Sequence variants of a nanobody modeled against a bacterial cupin domain

The starting design was a 125-residue nanobody (VHH) that could not be placed reliably on its target, a (S)-ureidoglycine aminohydrolase cupin domain-containing protein from Pseudomonadota. All structures and effects on binding were computed, and none has been tested experimentally.

Target sequence: MQPIHFKLEGDAQFGEAKPLGKPVGVPIAQARLALNEEVPQADIGFWECTVGSFEREIMQAEYSYFLKGAGRFTPVGGETIEFKAGDSMYFSANTHGVWEVDEPVCKTYVIFKDSAQ

Starting nanobody sequence: QVQLQESGGGLVQAGGSLRLSCTTSGFTSSTYVLSWFRQAPGEEREFVGEIGWSGSYTRYADSVKGRFTISRDNAKNTFYLQMNSLKTEDTAVYYCARYNPLFGYQPTAEGYDPWGQGTQVTVSS

Predicted structure:
Amino acid sequence: MQPIHFKLEGDAQFGEAKPLGKPVGVPIAQARLALNEEVPQADIGFWECTVGSFEREIMQAEYSYFLKGAGRFTPVGGETIEFKAGDSMYFSANTHGVWEVDEPVCKTYVIFKDSAQ
Amino acid sequence: QVQLQESGGGLVQAGGSLRLSCTTSGFTSSTYVLSWFRQAPGEEREFVGEIGWSGSYTRYADSVKGRFTISRDNAKNTFYLQMNSLKTEDTAVYYCARYNPLFGYQPTAEGYDPWGQGTQVTVSS
């Protein structure tokens, strides 16, 4: 089986910027996606986000590695987690929290599918 | 190329039940949220409910909680709206739509793309 080669080369590979749907104050963060591929067990790709704060529901389990950026994530009922470039995070399915992005983020993500057949 | 198509609408008496289907094509991503909306004549489209990939995430408008249930069958590329205990105010054209949750929750219809063509549900007294 041929592996999928995710090669992020530059800005042109990103799609249209769209505002995050549940902003907390200003500025309103914008997100873009690049190189999203669906594989049998997961969706994999790159996500960029500008400075801002927003609520996010993370519906499916997710592993992310931060290539650039810095900020915080505060899960509902939990402790604030500071992140920066070089960090990774794992989110269990149905994690709800607030993102606070201080420096523009680029991360690669793996969003796990359920074991449905 | 991404398409959604509703079916299963019709005429039903109040207190009855109806099951709508939405068949999807042109996308295989399981990360999209799939949603039902409805629109009565002269009204704006109203959110009815939505479902995530696994079916473990669901959300419903208050007006339909306890009466409507959304489910999905990924093997058939289809999701369903089971409507029970129907009332005359449930009369509307029902639409299915999707959004990509990587852009966060979408509070208005403008965040959804694409939409189906709609299927009429008429509830008579």

Residues are numbered sequentially along each chain, not by an antibody scheme. Each variant was made from, and compared with, the best design so far, termed the incumbent.

Round 1. The nanobody received T31I in CDR1, with N100P and Y105K in CDR3. No contacts could be assigned to the original residues. Judged against the incumbent, the changes were predicted to diminish binding to the target, and they were not kept. The variant also lacked a dependable placement, so no structural explanation was available.

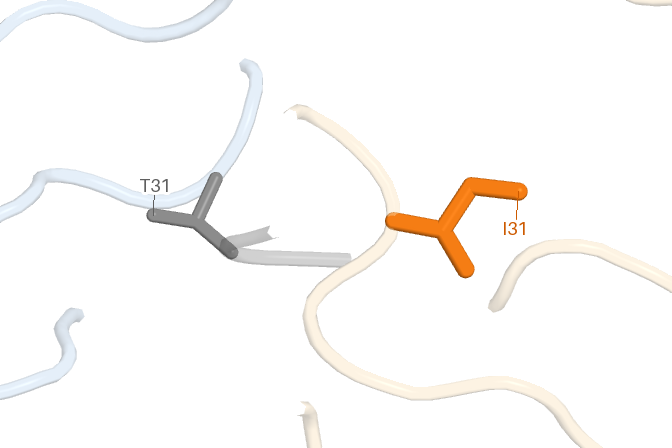
T31I, with the earlier binder laid onto the variant's pose and no target residue near enough to draw; close-ups show old side chains in gray, new ones in orange and target residues in blue. These views use one predicted model apiece and draw its polar contacts as dashes; the text follows the consensus of the predictions, so the two can differ.

Round 2. Y105E alone replaced the CDR3 tyrosine, whose partners were unknown. The variant's predicted affinity for the target increased greatly, and it became the incumbent. The nanobody now adopted a defined pose, with Glu105 lying against target Lys22, Arg56 and Glu57 and hydrogen bonding to the Glu57 backbone. The two basic neighbors may have favored an acid, although the like charge of Glu57 was close. Removal of the bulky ring could have mattered as much.

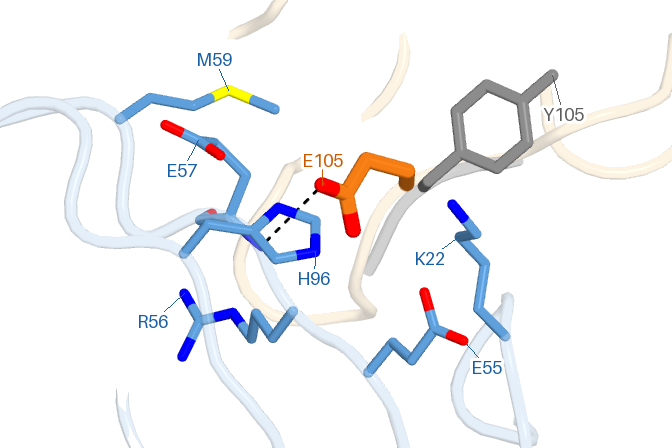
Y105E with target Lys22, Glu55, Arg56, Glu57, Met59 and His96.

Round 3. W53Y altered a CDR2 tryptophan that rested against target Lys113 and Asp114. Here the change sharply lowered predicted binding, and Trp53 was retained. The variant had no reliable pose. Tyrosine is also aromatic, but its smaller ring may have been a poor substitute for the broad indole surface beside the lysine.

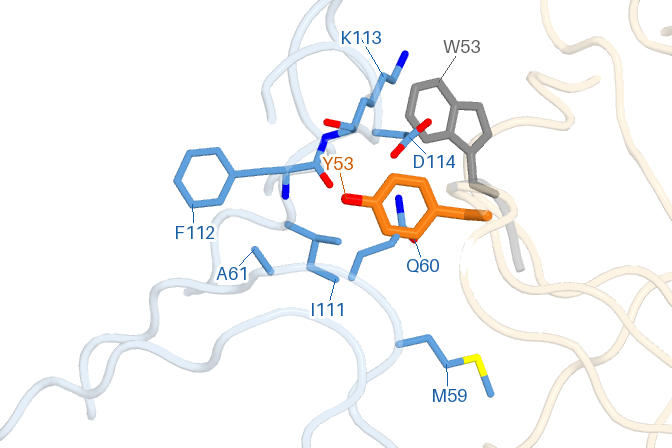
W53Y laid onto the incumbent's pose, with target residues including Lys113 and Asp114.

Round 4. P107N replaced a CDR3 proline that contacted Gly21 in a target loop. Relative to the incumbent, it made the modeled interaction much weaker and was dropped. No new contacts could be established. Proline restricts the backbone and can fit closely against glycine, so the flexible, polar asparagine may have cost both loop shape and fit.

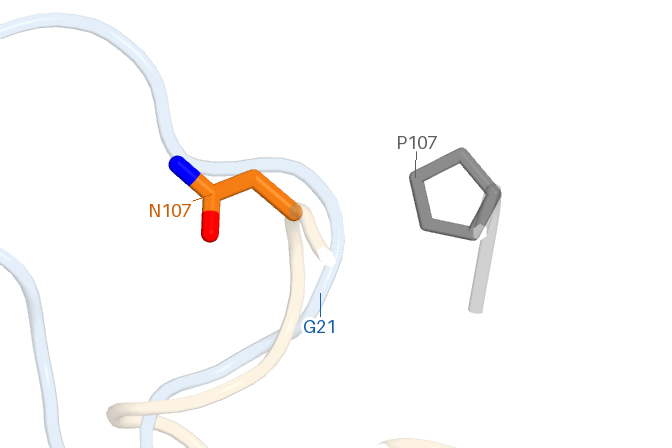
P107N laid onto the incumbent's pose, with target Gly21.

Round 5. T31K, S56H and P101W were introduced together. Thr31 had hydrogen bonded to target Asp43 and Ser56 to target Asn94, while Pro101 lay against target Met59 and made a backbone hydrogen bond to target Arg56. Judged against the incumbent, the set conferred greatly diminished predicted binding and was discarded. The binding mode became uncertain. Crowding by the larger side chains was plausible, but no single change could be blamed.

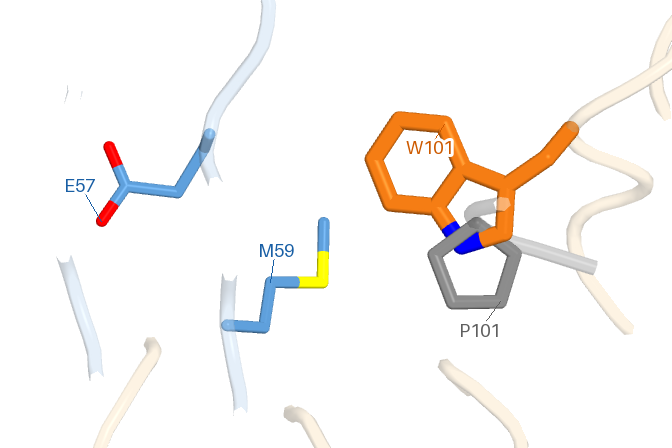
P101W superposed on the incumbent's pose, with target Glu57 and Met59.

Round 6. This round combined V33I, S56T and Y57K. On the target, Val33 had contacted Met59, Ser56 had hydrogen bonded to Asn94, and Tyr57 had covered Glu57 and Met59. The variant's computed affinity decreased steeply, and the incumbent stood. No trustworthy complex emerged. Two of the changes bordered the target methionine, suggesting that its nonpolar packing had been disturbed, although neither was tested alone.

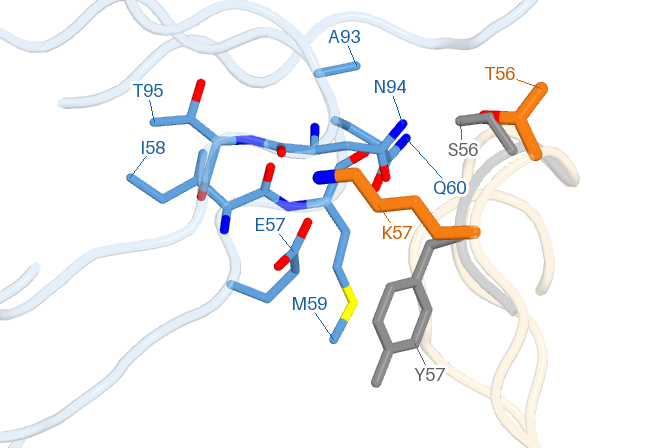
Y57K and S56T laid onto the incumbent's pose, with target residues including Glu57, Met59 and Asn94.

Round 7. T28L, W53R and Y57S replaced a threonine hydrogen bonded to target Glu38, the tryptophan beside target Lys113 and Asp114, and the tyrosine on target Glu57 and Met59. Here the changes lowered predicted binding severely and were not kept. The variant could not be positioned with confidence. Loss of both aromatic side chains was a likely contributor, consistent with the sensitivity of Trp53 in round 3.

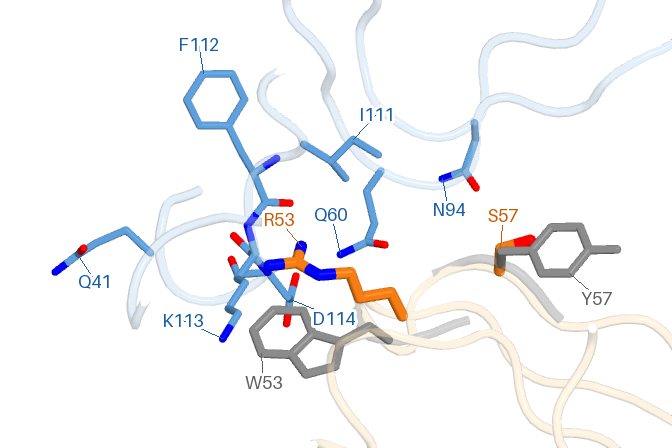
W53R and Y57S laid onto the incumbent's pose, with target residues including Gln60, Lys113 and Asp114.

Round 8. L102V shortened a CDR3 leucine nestled among target Leu33, Trp47, Tyr109 and Ile111, with its backbone hydrogen bonded to Trp47. Relative to the incumbent, the change made the predicted interaction far weaker, and Leu102 stayed. The pose was no longer well defined. Valine is equally nonpolar in character but branches nearer the backbone, and it probably could not fill this hydrophobic site on the target's strands.

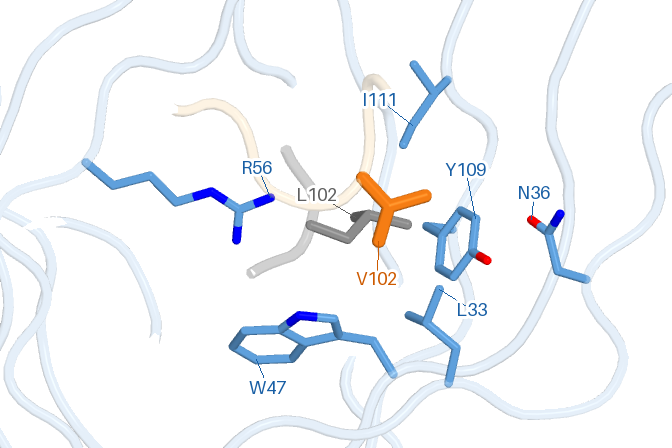
L102V with target residues including Leu33, Trp47, Tyr109 and Ile111.

Round 9. S54D was made in CDR2, where the serine adjoined target Asp114. Judged against the incumbent, it conferred much poorer predicted binding and was rejected. The variant's contacts could not be resolved, but repulsion between the new carboxylate and that of Asp114 offered a simple explanation.

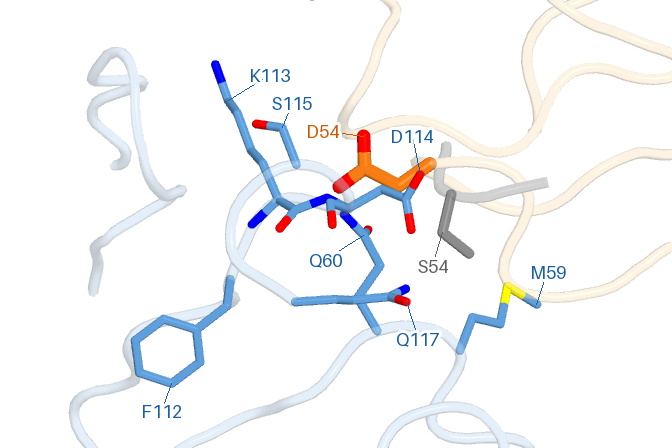
S54D superposed on the incumbent's pose, with target residues including Lys113, Asp114 and Ser115.

Round 10. N100W replaced a CDR3 asparagine that only grazed target Leu33. The variant's expected affinity decreased greatly, and Asn100 was retained. No convincing placement remained. The marginal original contact did not explain so large an effect; the indole may have lacked room, or the asparagine may have helped shape CDR3.

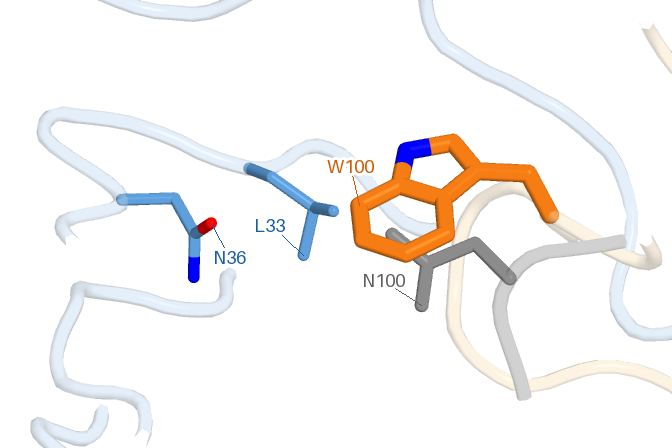
N100W laid onto the incumbent's pose, with target Leu33 and Asn36.

Round 11. T28H and S30D were combined with Y57R. Thr28 and Ser30 had both hydrogen bonded to target Glu38, and Ser30 also met target Lys113 and bonded through its backbone to target Gln60. Tyr57 had rested on target Glu57 and Met59. Here the changes strongly lowered modeled binding and were dropped. The pose became indeterminate. An aspartate facing Glu38 may have been repelled, although loss of the tyrosine could equally have contributed.

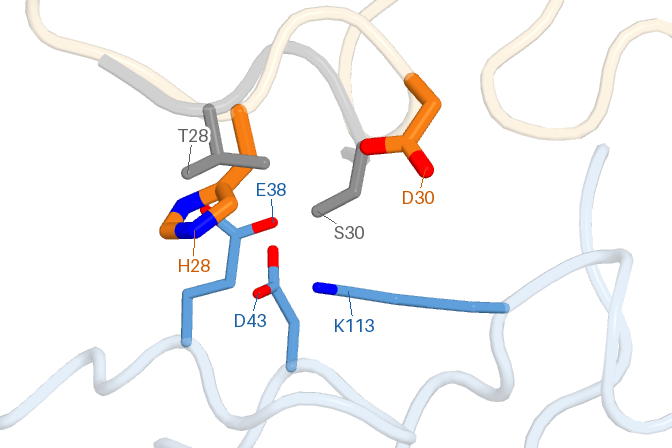
S30D and T28H laid onto the incumbent's pose, with target Glu38, Asp43 and Lys113.

Round 12. The changes were S30T, S54R and G104A. On the target, Ser30 had engaged Glu38, Gln60 and Lys113, Ser54 had adjoined Asp114, and Gly104 had brushed Leu20 and Arg56. Relative to the incumbent, the set made the predicted interaction much weaker and was not adopted. No reliable pose was obtained, so any pairing of Arg54 with target Asp114 could not be assessed. Each change added bulk, perhaps where space was limited.

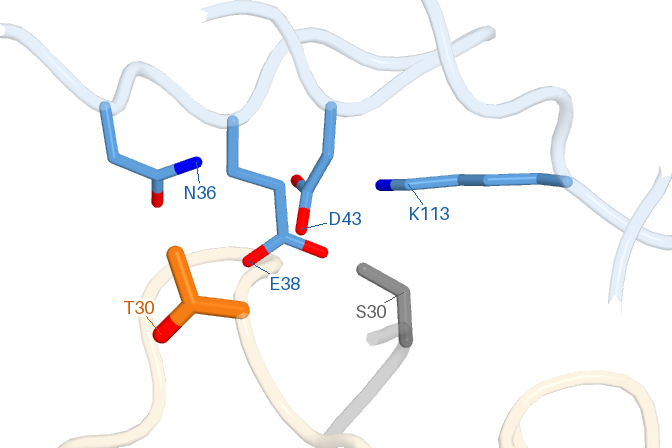
S30T superposed on the incumbent's pose, with target Asn36, Glu38, Asp43 and Lys113.

Round 13. S56R, P101S and E105I altered the serine bonded to target Asn94, the proline at target Arg56 and Met59, and the glutamate among target Lys22, Arg56 and Glu57. Judged against the incumbent, they conferred improved predicted binding, and all were carried forward. Arg56 of the nanobody only skimmed Asn94, Ser101 preserved the proline's contacts, and Ile105 lay against Lys22 and Glu57. In CDR1, Thr28 and Ser30 lost their bonds to target Glu38, Phe27 came against it, and Ser30 gained a hydrogen bond to target Gln60. Relief of repulsion at Glu57 was a plausible, though unisolated, cause. Position 105 evidently did not require an acid.

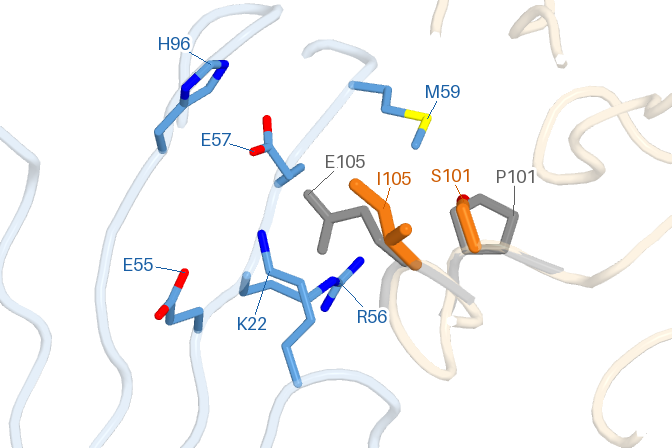
E105I and P101S with target residues including Lys22, Arg56, Glu57 and Met59.

Round 14. S29M, L102F and I105L were made together. On the target, Ser29 had lightly touched Asn36, Glu38 and Asp43, Leu102 had engaged Leu33, Trp47, Tyr109 and Ile111, and Ile105 had met Lys22 and Glu57. The variant's predicted affinity decreased sharply, and it was set aside. Its placement was uncertain. Together with round 8, this suggested a site closely matched to leucine at position 102, although the other changes might have been responsible.

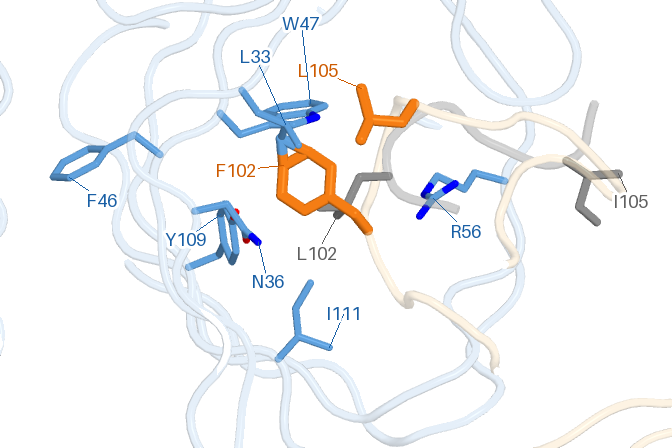
L102F and I105L with target residues including Leu33, Trp47, Tyr109 and Ile111.

Round 15. F103I replaced a CDR3 phenylalanine that lay across target Lys18, Ala31 and Leu33 and shared a backbone-to-backbone hydrogen bond with target Gly21. Here the change greatly lowered computed binding, and Phe103 was kept. The complex lost its defined arrangement. Hydrophobicity alone seemed insufficient, probably because isoleucine lacks the reach and flat face of the ring.

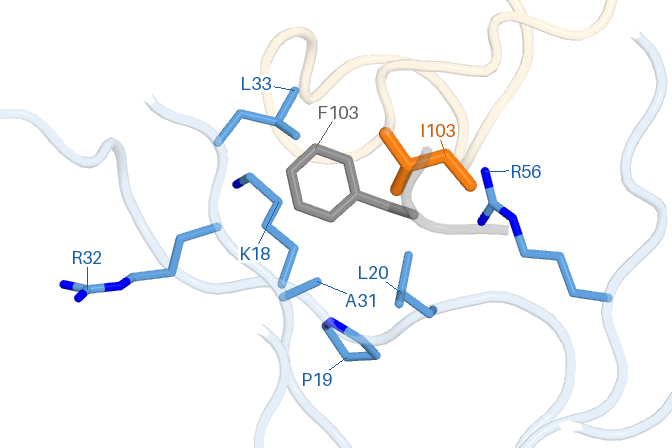
F103I with target residues including Lys18, Ala31 and Leu33.

Round 16. S29P, S30A and S54G replaced three serines. Ser29 had grazed target Asn36, Glu38 and Asp43; Ser30 had hydrogen bonded to target Asp43 and Gln60 and touched Lys113; Ser54 by then had no consistent partner. Relative to the incumbent, the changes made the predicted interaction far weaker and were discarded. Neither Pro29 nor Ala30 held a persistent contact, Gly54 brushed target Glu38, and Ser101 lost its backbone bond to target Arg56. Removal of the Ser30 hydroxyl was a likely cost, and proline may also have distorted CDR1.

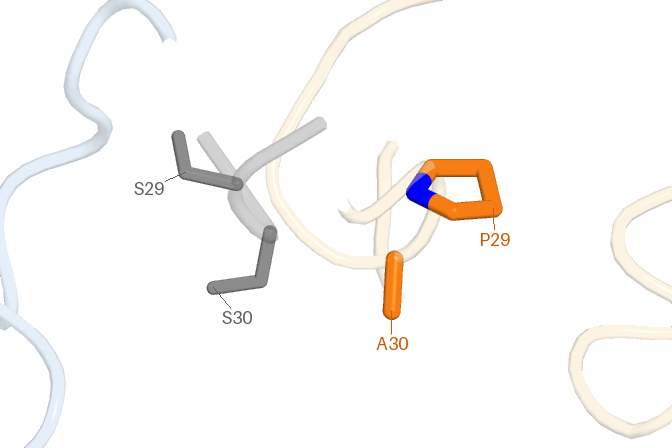
S30A and S29P, with the earlier binder laid onto the variant's pose and no target residue near enough to draw.

Round 17. F27K, S29Y and S54N altered the phenylalanine on target Glu38, the serine at the edge of target Asn36, Glu38 and Asp43, and the unengaged CDR2 serine. Judged against the incumbent, they conferred improved predicted binding and were adopted. Tyr29 spread over target Asn36, Glu37, Glu38 and Asp43 and hydrogen bonded to the Asn36 backbone. Lys27 made only glancing contact with target Asn36, as did Asn54 with target Met59 and Asp114. Thr31 ceased to rest on target Asp43, and Ser101 lost its backbone bond to target Arg56. The tyrosine's broad contact probably outweighed these losses, although it was not tested alone.

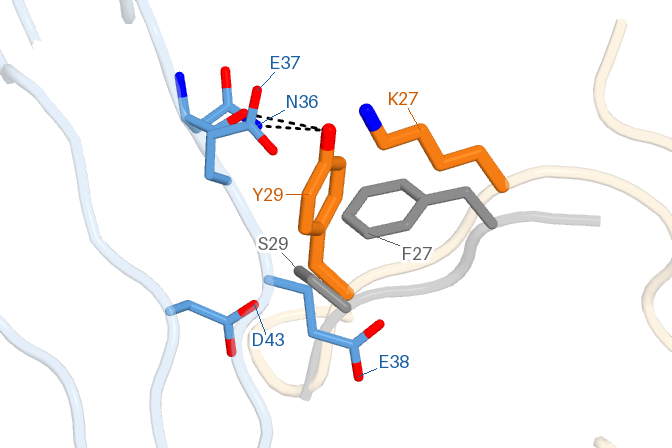
S29Y and F27K with target Asn36, Glu37, Glu38 and Asp43.

The round 17 variant was the best overall, with a confidently modeled interface and far better predicted binding than the starting design. Its net changes were F27K, S29Y, S54N, S56R, P101S and Y105I.

Final nanobody sequence: QVQLQESGGGLVQAGGSLRLSCTTSGKTYSTYVLSWFRQAPGEEREFVGEIGWNGRYTRYADSVKGRFTISRDNAKNTFYLQMNSLKTEDTAVYYCARYNSLFGIQPTAEGYDPWGQGTQVTVSS

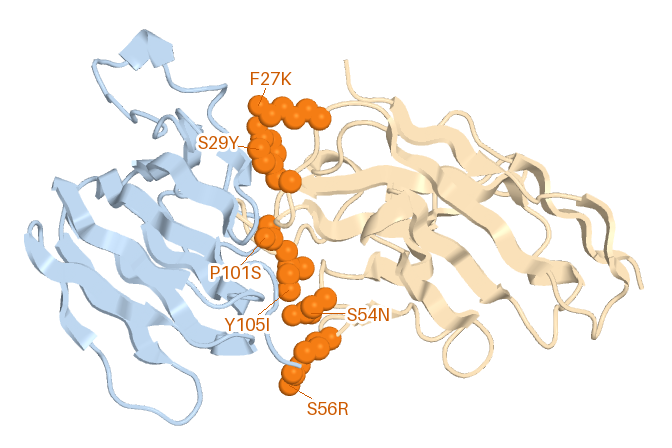
The whole final complex, with the target in pale blue, the nanobody in pale orange and side chains that differ from the start as orange spheres.

The predictions favored a closely fitted, largely nonpolar CDR3: leucine at 102 among target Leu33, Trp47, Tyr109 and Ile111, phenylalanine at 103 across target Lys18, Ala31 and Leu33, and proline at 107 against target Gly21. Single changes supported each preference, and backbone hydrogen bonds to target Trp47 and Gly21 accompanied the packing. At 105, beside target Lys22 and Glu57, glutamate was much preferred to tyrosine, and the best designs carried isoleucine.

On evidence from combined changes, the models favored tyrosine at 29 along target Asn36 to Glu38, and a small hydroxyl side chain at 30 for target Asp43 and Gln60. Nanobody Thr31 contacted target Ile111, while Val33, Tyr57, Ser101 and Ile105 gathered around target Met59. Tryptophan was preferred to tyrosine at 53, although it was not among the final design's main contacts. The predictions argued against an acid at 54 near target Asp114, where neutral asparagine was tolerated, against tryptophan at 100, and against even apparently conservative hydrophobic replacements at 102 and 103.